# An antibody Fv against a Streptomyces YD repeat-containing protein

The starting design is an antibody Fv, a paired heavy and light variable domain, with no dependable modelled position on its target. That target is a YD repeat-containing protein from Streptomyces, possibly a single domain of it. All structures and binding effects here come from computation, not experiment.

Target sequence: MTEAQWQPTKSRYAVDSEGRIGRVVDRYEGSIYLRPPGGGREWTVPPEELRPPTQAEMREIQVFTTPVPGTTS

Starting design: VH: EVQLVESGGGLVQPGGSLRLSCAASGFTSSSSYTHWVRQAPGKGLEWVASIQPYSGDASYADSVKGRFTISADTSKNTAYLQMNSLRAEDTAVYYCARRAEKGKYPPGLLGYLYYWGQGTLVTVSS VL: DIQMTQSPSSLSASVGDRVTITCRASQSILDYLAWYQQKPGKAPKLLIYSASNLQSGVPSRFSGSRSGTDFTLTISSLQPEDFATYYCQQRSAFQPTRTFGQGTKVEIK

Backbone model:
């Protein structure tokens, strides 16, 4: 995926420039709100500080997000 | 030239307070997290705190949570570490650090602390 | 959360020796590990990022590798300027924290 084609849109996973992975949950006043996989406290970064996850990072997300579907609300 | 310069260290009694500054210069962007890492005399490195200067996202090591507060002033490209309720085990050289700047370096490098200041000594003793 | 066990804590070596330093993570951290060199009175210097990538300006005698949760820094032929303390440092993919190993002091024999 080229940098020009990828955008940090809602529901996509993104990686900030510190290497931290989160799911995009909102965009507000020029900042992207990210949530850690599995939930927790959100954090914000400027969109230019984000990139798409690699395949290895996506595999790591899958390991951390899924004990049982439907048991988290 | 990119520089990080810490200041504000000194001698303080247990239970006291001290405010450290990390002044950044020569960066083309001020949007990077600033990190504090400390090193007690003769000991290893310990990450302390970080802040995203525009969003205000801040995080702390458990050893300092509730006692230290990190903040930033984007107009001065400066981060601050307010240290309260100081203990003898907080005695250390405090470094500030940032990642490499985008555009000049490989993307994988940007997740790691590349620029470091010279450190400022905090001594907590009676 | 993630513990980094670095070994040895110190070693003595001669110029020209091959030196190996290891860090073990208590759980998977993928390639999210860096190696730093620190000389007395100086700030740490980044040598290797993402387990095996050599930072620009770092001599090619330094290399890093990963096998599962075991990470290795190798100096293929130790030079006088390499006597220093070395730290591994992990970063989390999901947490803002960073954890350093305890350090390895490399001394002249």
């Amino acid at each position: 995926m080229t940098e020009a084609q990828w955008q940090p849109t809602k529901s996509r996973y993104a990686v900030d420039s510190e290497g931290r992975i989160g799911r995009v949950v909102d965009r507000y006043e020029g900042s992207i709100y990210l949530r850690p996989p599995g939930g927790g406290r959100e954090w914000t970064v400027p969109p230019e500080e984000l990139r798409p996850p690699t395949q290895a990072e996506m595999r790591e997300i899958q390991v951390f997000t899924t004990p049982v579907p439907g048991t988290t609300s | 030239e990119v520089q990080l310069v810490e200041s504000g260290g000194g001698l303080v009694q247990p239970g006291g307070s001290l405010r450290l500054s990390c002044a950044a210069s020569g960066f083309t962007s001020s949007s990077s997290y600033t990190h504090w890492v400390r090193q007690a005399p003769g000991k290893g490195l310990e990450w302390v705190a970080s802040i995203q200067p525009y969003s205000g996202d801040a995080s702390y090591a458990d050893s300092v949570k509730g006692r230290f507060t990190i903040s930033a002033d984007t107009s001065k490209n400066t981060a601050y570490l307010q240290m309260n309720s100081l203990r003898a085990e907080d005695t250390a050289v405090y470094y500030c650090a940032r990642r490499a700047e985008k555009g000049k370096y490989p993307p994988g490098l940007l997740g790691y602390l590349y620029y470091w200041g010279q450190g400022t000594l905090v001594t907590v003793s009676s | 959360d993630i513990q980094m066990t670095q070994s040895p804590s110190s070693l003595s070596a001669s110029v020209g020796d091959r030196v190996t330093i290891t860090c073990r993570a208590s759980q998977s951290i993928l390639d999210y590990l860096a190696w730093y060199q620190q000389k007395p009175g100086k700030a740490p210097k980044l040598l290797i990022y993402s387990a095996s990538n050599l930072q620009s300006g770092v001599p090619s005698r330094f290399s890093g590798s990963r096998s599962g949760t075991d990470f290795t820094l190798t100096i293929s032929s130790l030079q006088p300027e390499d006597f220093a303390t070395y730290y591994c440092q992990q970063r989390s993919a999901f947490q803002p924290t960073r954890t350093f190993g305890q350090g390895t002091k490399v001394e002249i024999k």

Numbering is sequential along each chain, rather than following an antibody scheme. Binder residues are labelled heavy or light. Each variant is compared with the baseline, the best design up to that point.

## CDR-H3 and the surrounding loops

The first variant has leucine in place of heavy Gly111 and histidine in place of light Leu30, neither with known contacts. It comes out behind in the prediction. Its placement remains uncertain, though losing glycine could restrict CDR-H3.

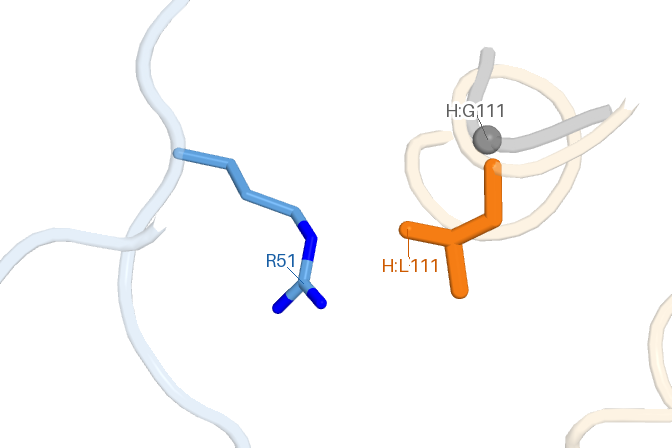
Leucine in place of heavy Gly111 near target Arg51, with the old binder overlaid on the new pose (old side chain gray, new orange, target residues blue). Only one of the repeated predictions is pictured each time, with dashes for its possible hydrogen bonds; the discussion ignores those that don't recur across predictions.

Next come tyrosine in place of heavy Lys102 and alanine in place of light Leu30, again without established partners. Predicted binding is reduced. A positive charge and some hydrophobic surface are lost, but no reliable pose shows whether either matters.

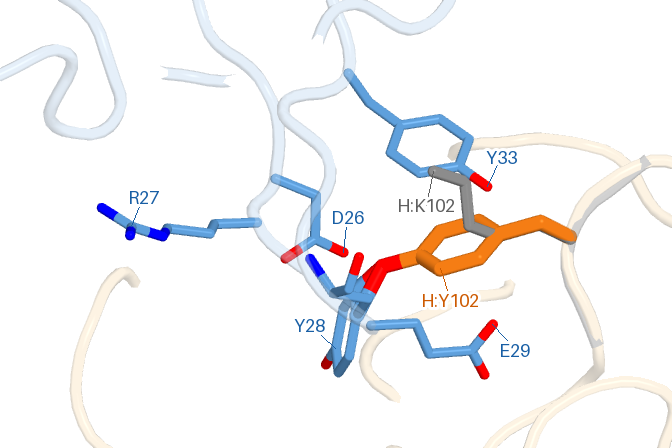
Tyrosine in place of heavy Lys102, old binder overlaid on the new pose, with target Asp26, Arg27, Tyr28 and Glu29.

Histidine in place of heavy Ser31 is paired with lysine in place of light Arg98; what the originals touch is unknown. The pair is predicted to be damaging, despite keeping the light chain's charge. There are no trustworthy contacts to explain why.

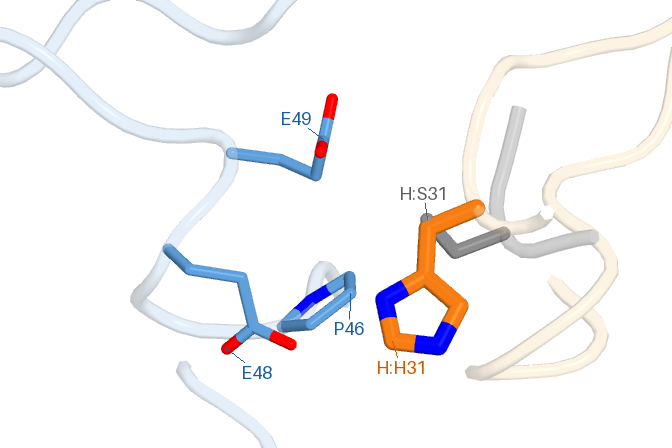
Histidine in place of heavy Ser31, with target Pro46, Glu48 and Glu49.

Glutamine in place of heavy Arg99 and valine in place of light Phe94 alter both CDR3 loops at positions with no assigned contacts. This variant falls behind in the prediction and finds no settled pose. Losing either the charge or the aromatic ring could be responsible.

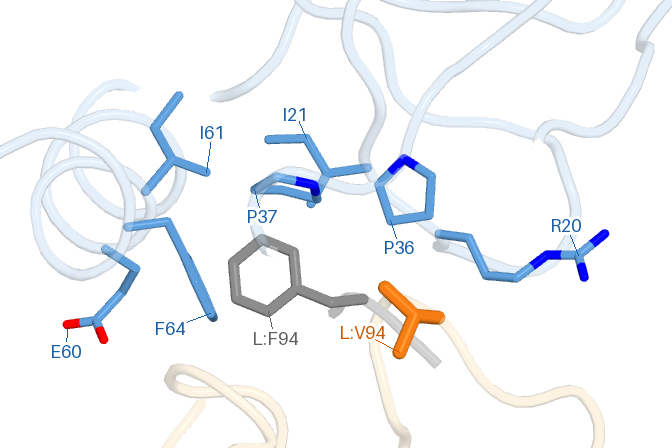
Valine in place of light Phe94, with target Ile21, Pro37, Ile61 and Phe64.

In the CDR1 loops, arginine in place of heavy Tyr33 accompanies tryptophan in place of light Ser28. Neither original has a defined partner. Predicted binding is reduced, and the two long side chains bring no clear docking position.

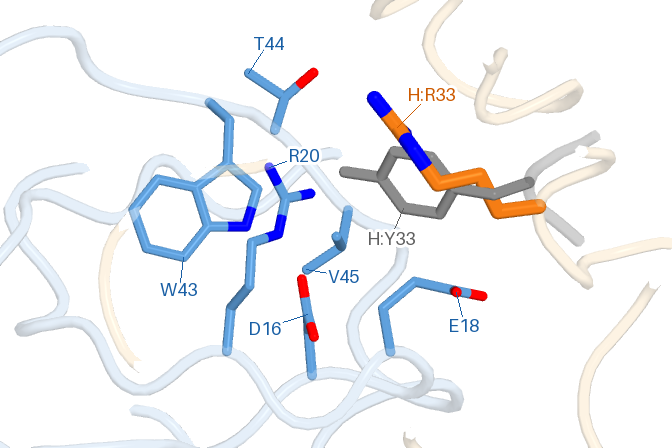
Arginine in place of heavy Tyr33, with target Asp16, Glu18, Arg20 and Trp43.

Leucine in place of heavy Arg99 and proline in place of heavy Gly111 both change CDR-H3, whose contacts are unresolved. The prediction puts this variant behind, still without a firm pose. Both positions have now fared poorly twice, perhaps reflecting a need for charge and flexibility, but neither has been changed alone.

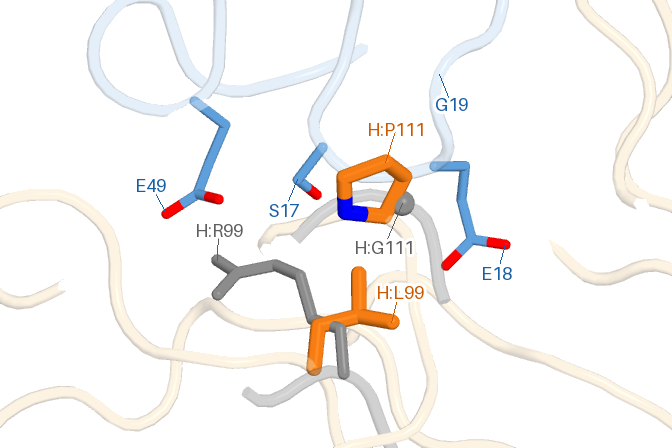
Leucine in place of heavy Arg99 and proline in place of heavy Gly111, with target Ser17, Glu18, Gly19 and Glu49.

## CDR-H1 and the CDR3 loops

Glutamate in place of heavy Tyr33 comes with asparagine in place of heavy Lys102, neither with identified contacts. The combination is predicted to be damaging. It makes the binder more negative, which might disfavor acidic target patches, although the pose is too uncertain to tell.

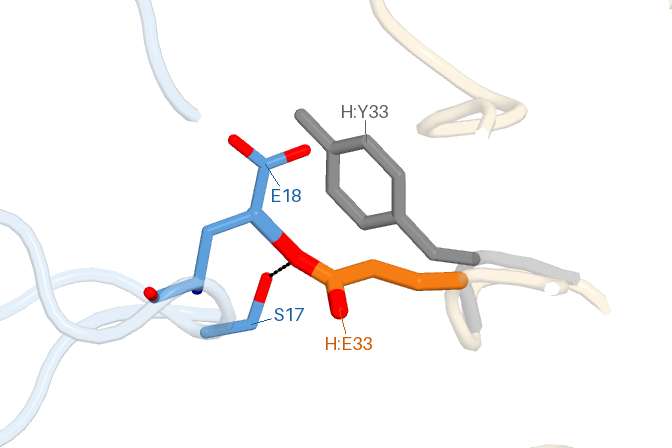
Glutamate in place of heavy Tyr33, old binder overlaid on the new pose, with target Ser17 and Glu18.

Another variant carries tyrosine in place of heavy His35 and asparagine in place of light Arg98, whose partners are likewise undetermined. It comes out behind in the prediction. With docking unresolved, the loss of arginine cannot be separated from the added bulk.

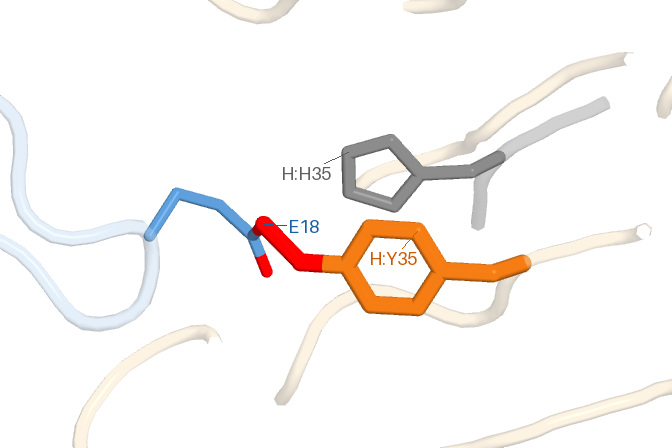
Tyrosine in place of heavy His35, with target Glu18.

Within CDR-L3, threonine in place of light Arg91 joins methionine in place of light Phe94. Neither original can be placed against the target. Predicted binding is reduced and no convincing pose emerges; again, a positive charge and a ring disappear together.

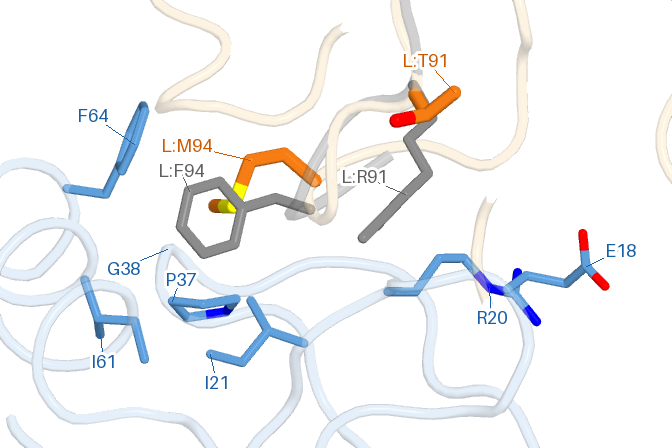
Threonine in place of light Arg91 and methionine in place of light Phe94, with target Glu18, Arg20, Ile21 and Phe64.

Leucine in place of heavy Pro107 and glutamine in place of light Pro96 change both CDR3 loops, again at residues without known contacts. Predicted binding is improved, and this variant becomes the baseline. A defined pose appears, with heavy Leu107 against target Arg51 and light Gln96 against target Arg20. Removing the prolines may let the loops adapt, while longer side chains can lie along the arginines' hydrocarbon stems. The credit belongs to the pair.

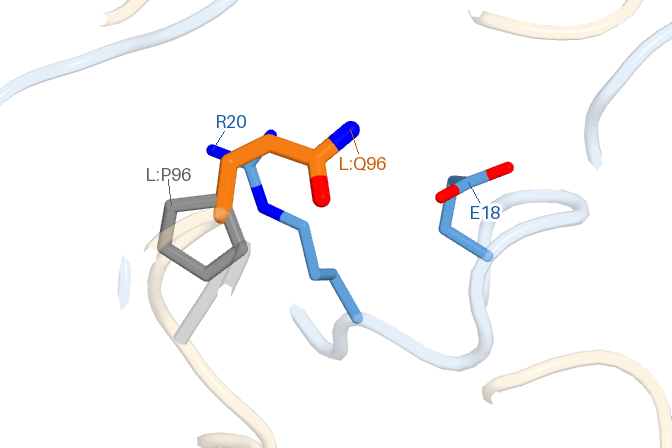
Glutamine in place of light Pro96, with target Glu18 and Arg20.

The next substitutions are tyrosine in place of heavy Ser31 and proline in place of light Tyr32. The serine hydrogen-bonds to and rests against target Glu49, while light Tyr32 only grazes target Ile21 and Glu60. The variant comes out far behind in the prediction, and the defined pose is lost. A bulky ring may not fit beside target Glu49, or proline may distort CDR-L1.

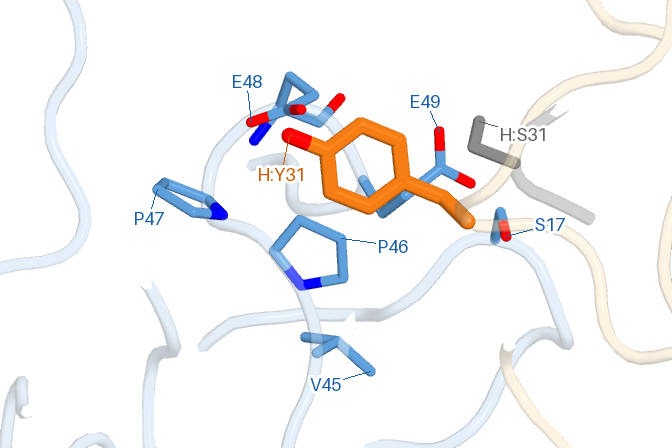
Tyrosine in place of heavy Ser31, overlaid on the earlier design's pose, with target Pro46, Glu48 and Glu49.

## CDR-L3 and its neighbors

Tyrosine in place of heavy Ser59 is combined with valine in place of light Ala93. The serine hydrogen-bonds to target Arg41, and the alanine makes a backbone-to-backbone hydrogen bond with target Ile21. Predicted binding is sharply reduced, leaving no reliable pose. Valine branches close to the backbone and could crowd that pairing, though the tyrosine could equally disturb the contact with target Arg41.

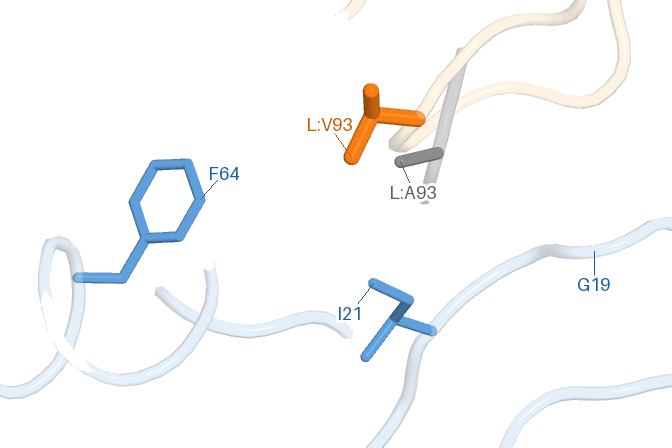
Valine in place of light Ala93, with target Gly19, Ile21 and Phe64.

Methionine in place of light Ala93 revisits that backbone pairing, alongside glutamate in place of heavy Leu109, which has no persistent target contact. These substitutions are predicted to be advantageous, and both enter the baseline. Light Met93 keeps the backbone bond and adds packing against target Ile21 and Glu60; heavy Glu109 has no steady partner. Unlike valine, methionine is unbranched and flexible, so it may reach these surfaces without crowding the backbone.

The pose also shifts. Heavy Leu110 meets target Ser17, heavy Gly111 forms a backbone hydrogen bond with it, and light Ser28 hydrogen-bonds to target Glu60. Heavy Ser31, Tyr33 and Gln52 lose packing against target Glu49, Val45 and Pro46, respectively. The gain therefore cannot be assigned to methionine alone.

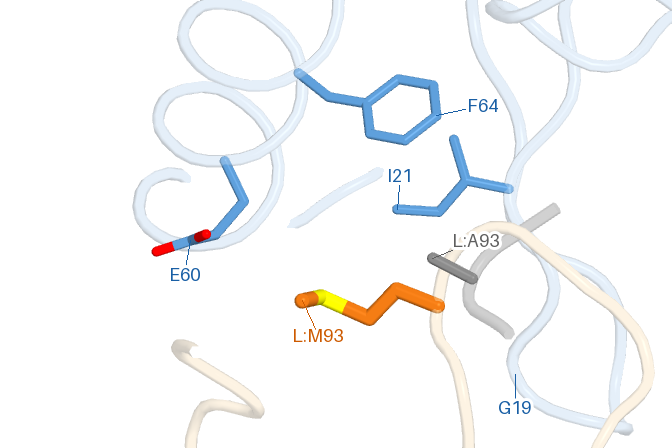
Methionine in place of light Ala93, with target Gly19, Ile21, Glu60 and Phe64.

Isoleucine in place of light Tyr32 comes with glutamine in place of light Ser92. The tyrosine now lies against target Glu57 and hydrogen-bonds to it, while the serine just brushes target Gly19 and Arg20. The pair is predicted to be severely damaging, and docking becomes uncertain. Isoleucine cannot supply that hydrogen bond, and glutamine may be too large for its space.

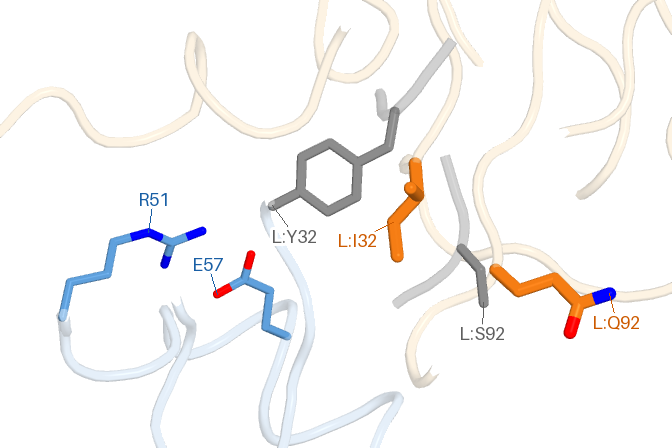
Isoleucine in place of light Tyr32 and glutamine in place of light Ser92, with target Arg51 and Glu57.

Threonine in place of heavy Asp57 accompanies asparagine in place of light Phe94. The aspartate forms salt bridges with target Arg20 and Arg41 and touches target Trp43. The phenylalanine nestles among target Ile21, Pro37, Glu60, Ile61 and Phe64. This variant falls far behind in the prediction, with no stable placement. It probably removes two anchors at once: a charge facing arginines and a ring covering a largely hydrophobic patch.

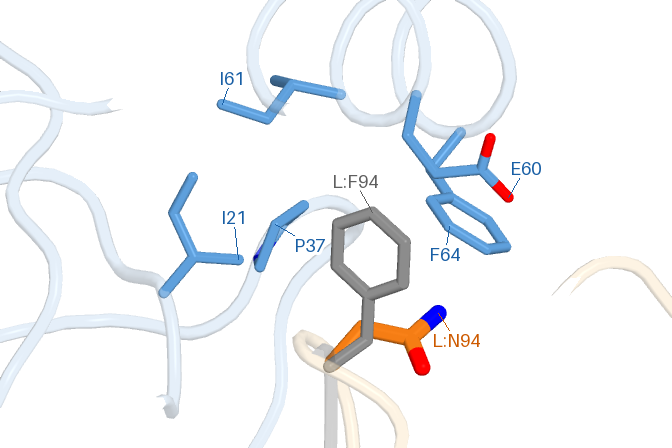
Asparagine in place of light Phe94, with target Ile21, Pro37, Glu60, Ile61 and Phe64.

## CDR-H2 and CDR-L1

Leucine in place of heavy Ser55, which scarcely reaches target Thr44, is paired with arginine in place of light Tyr32, the partner of target Glu57. The variant comes out ahead in the prediction and becomes the baseline. Heavy Leu55 packs against target Thr44. Light Arg32 lies against target Gly19 and Glu57, hydrogen-bonding to the glycine's backbone and forming a salt bridge with the glutamate. Like tyrosine, and unlike proline or isoleucine, arginine offers a side-chain hydrogen-bond donor. Its charge appears to suit the site despite nearby target Arg51.

Elsewhere, heavy Lys102 gains packing and a salt bridge with target Glu49, heavy Leu107 gains a backbone hydrogen bond to target Arg51, and light Arg91 no longer sits close to that like charge. The salt bridge from heavy Asp57 to target Arg20 and the backbone bond from heavy Gly111 to target Ser17 are lost.

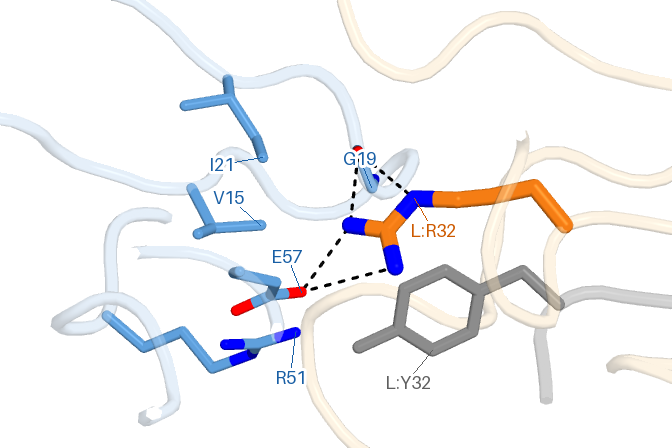
Arginine in place of light Tyr32, with target Gly19, Ile21, Arg51 and Glu57.

Serine in place of heavy Leu55 restores the original residue at the contact with target Thr44, together with threonine in place of heavy Ala58, which only skims target Arg41. Predicted binding is essentially unchanged, so the baseline stays. Heavy Ser55 loses most of the packing, while heavy Thr58 makes a backbone hydrogen bond to target Arg41 and light Gln95 hydrogen-bonds to target Arg20. This suggests light Arg32 supplied much of the preceding gain, although the new bonds could be compensating for the leucine.

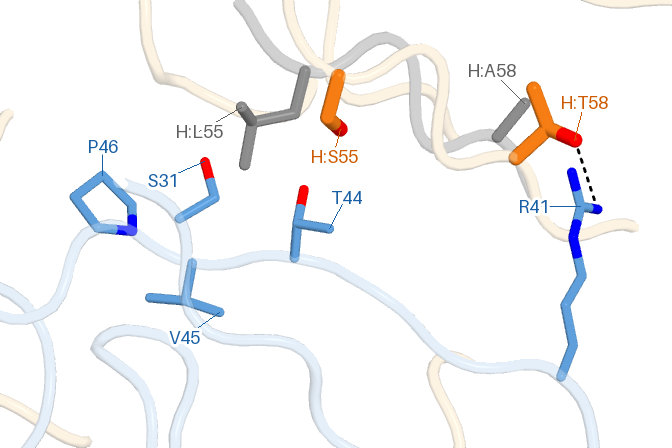
Serine in place of heavy Leu55 and threonine in place of heavy Ala58, with target Arg41, Thr44 and Pro46.

## The assembled interface

The best design carries heavy Leu55, Leu107 and Glu109 with light Arg32, Met93 and Gln96. It comes out far ahead of the start in the prediction, with moderate confidence in its modelled interface.

Final design: VH: EVQLVESGGGLVQPGGSLRLSCAASGFTSSSSYTHWVRQAPGKGLEWVASIQPYLGDASYADSVKGRFTISADTSKNTAYLQMNSLRAEDTAVYYCARRAEKGKYPLGELGYLYYWGQGTLVTVSS VL: DIQMTQSPSSLSASVGDRVTITCRASQSILDRLAWYQQKPGKAPKLLIYSASNLQSGVPSRFSGSRSGTDFTLTISSLQPEDFATYYCQQRSMFQQTRTFGQGTKVEIK

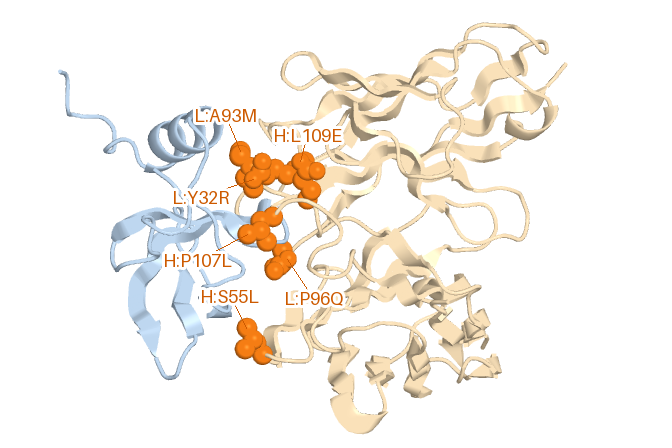
The final complex, with the target pale blue, the binder pale orange and side chains differing from the start as orange spheres.

The predictions favor positive side chains facing the target's glutamates. Heavy Arg99 and light Arg91 and Arg98 form salt bridges with target Glu18, heavy Arg99 and Lys102 with target Glu49, and light Arg32 with target Glu57. Every variant removing one of these charges comes out behind, though always with a second substitution.

They also favor hydrophobic cover: an aromatic ring at light 94 against target Ile21, Pro37, Ile61 and Phe64, flexible methionine at light 93, and leucines at light 30 against the target helix and heavy 107 against target Arg51. Backbone hydrogen bonds join heavy residues 108 to 110 to target Ser17, and light 93 to target Ile21. Heavy 55 appears more permissive.

As far as paired substitutions can show, the choices to avoid are prolines at heavy 107 and light 96, proline or isoleucine at light 32, valine at light 93, losing the ring at light 94 or the aspartate at heavy 57, and larger residues at heavy 31, 59 and 111 or light 92.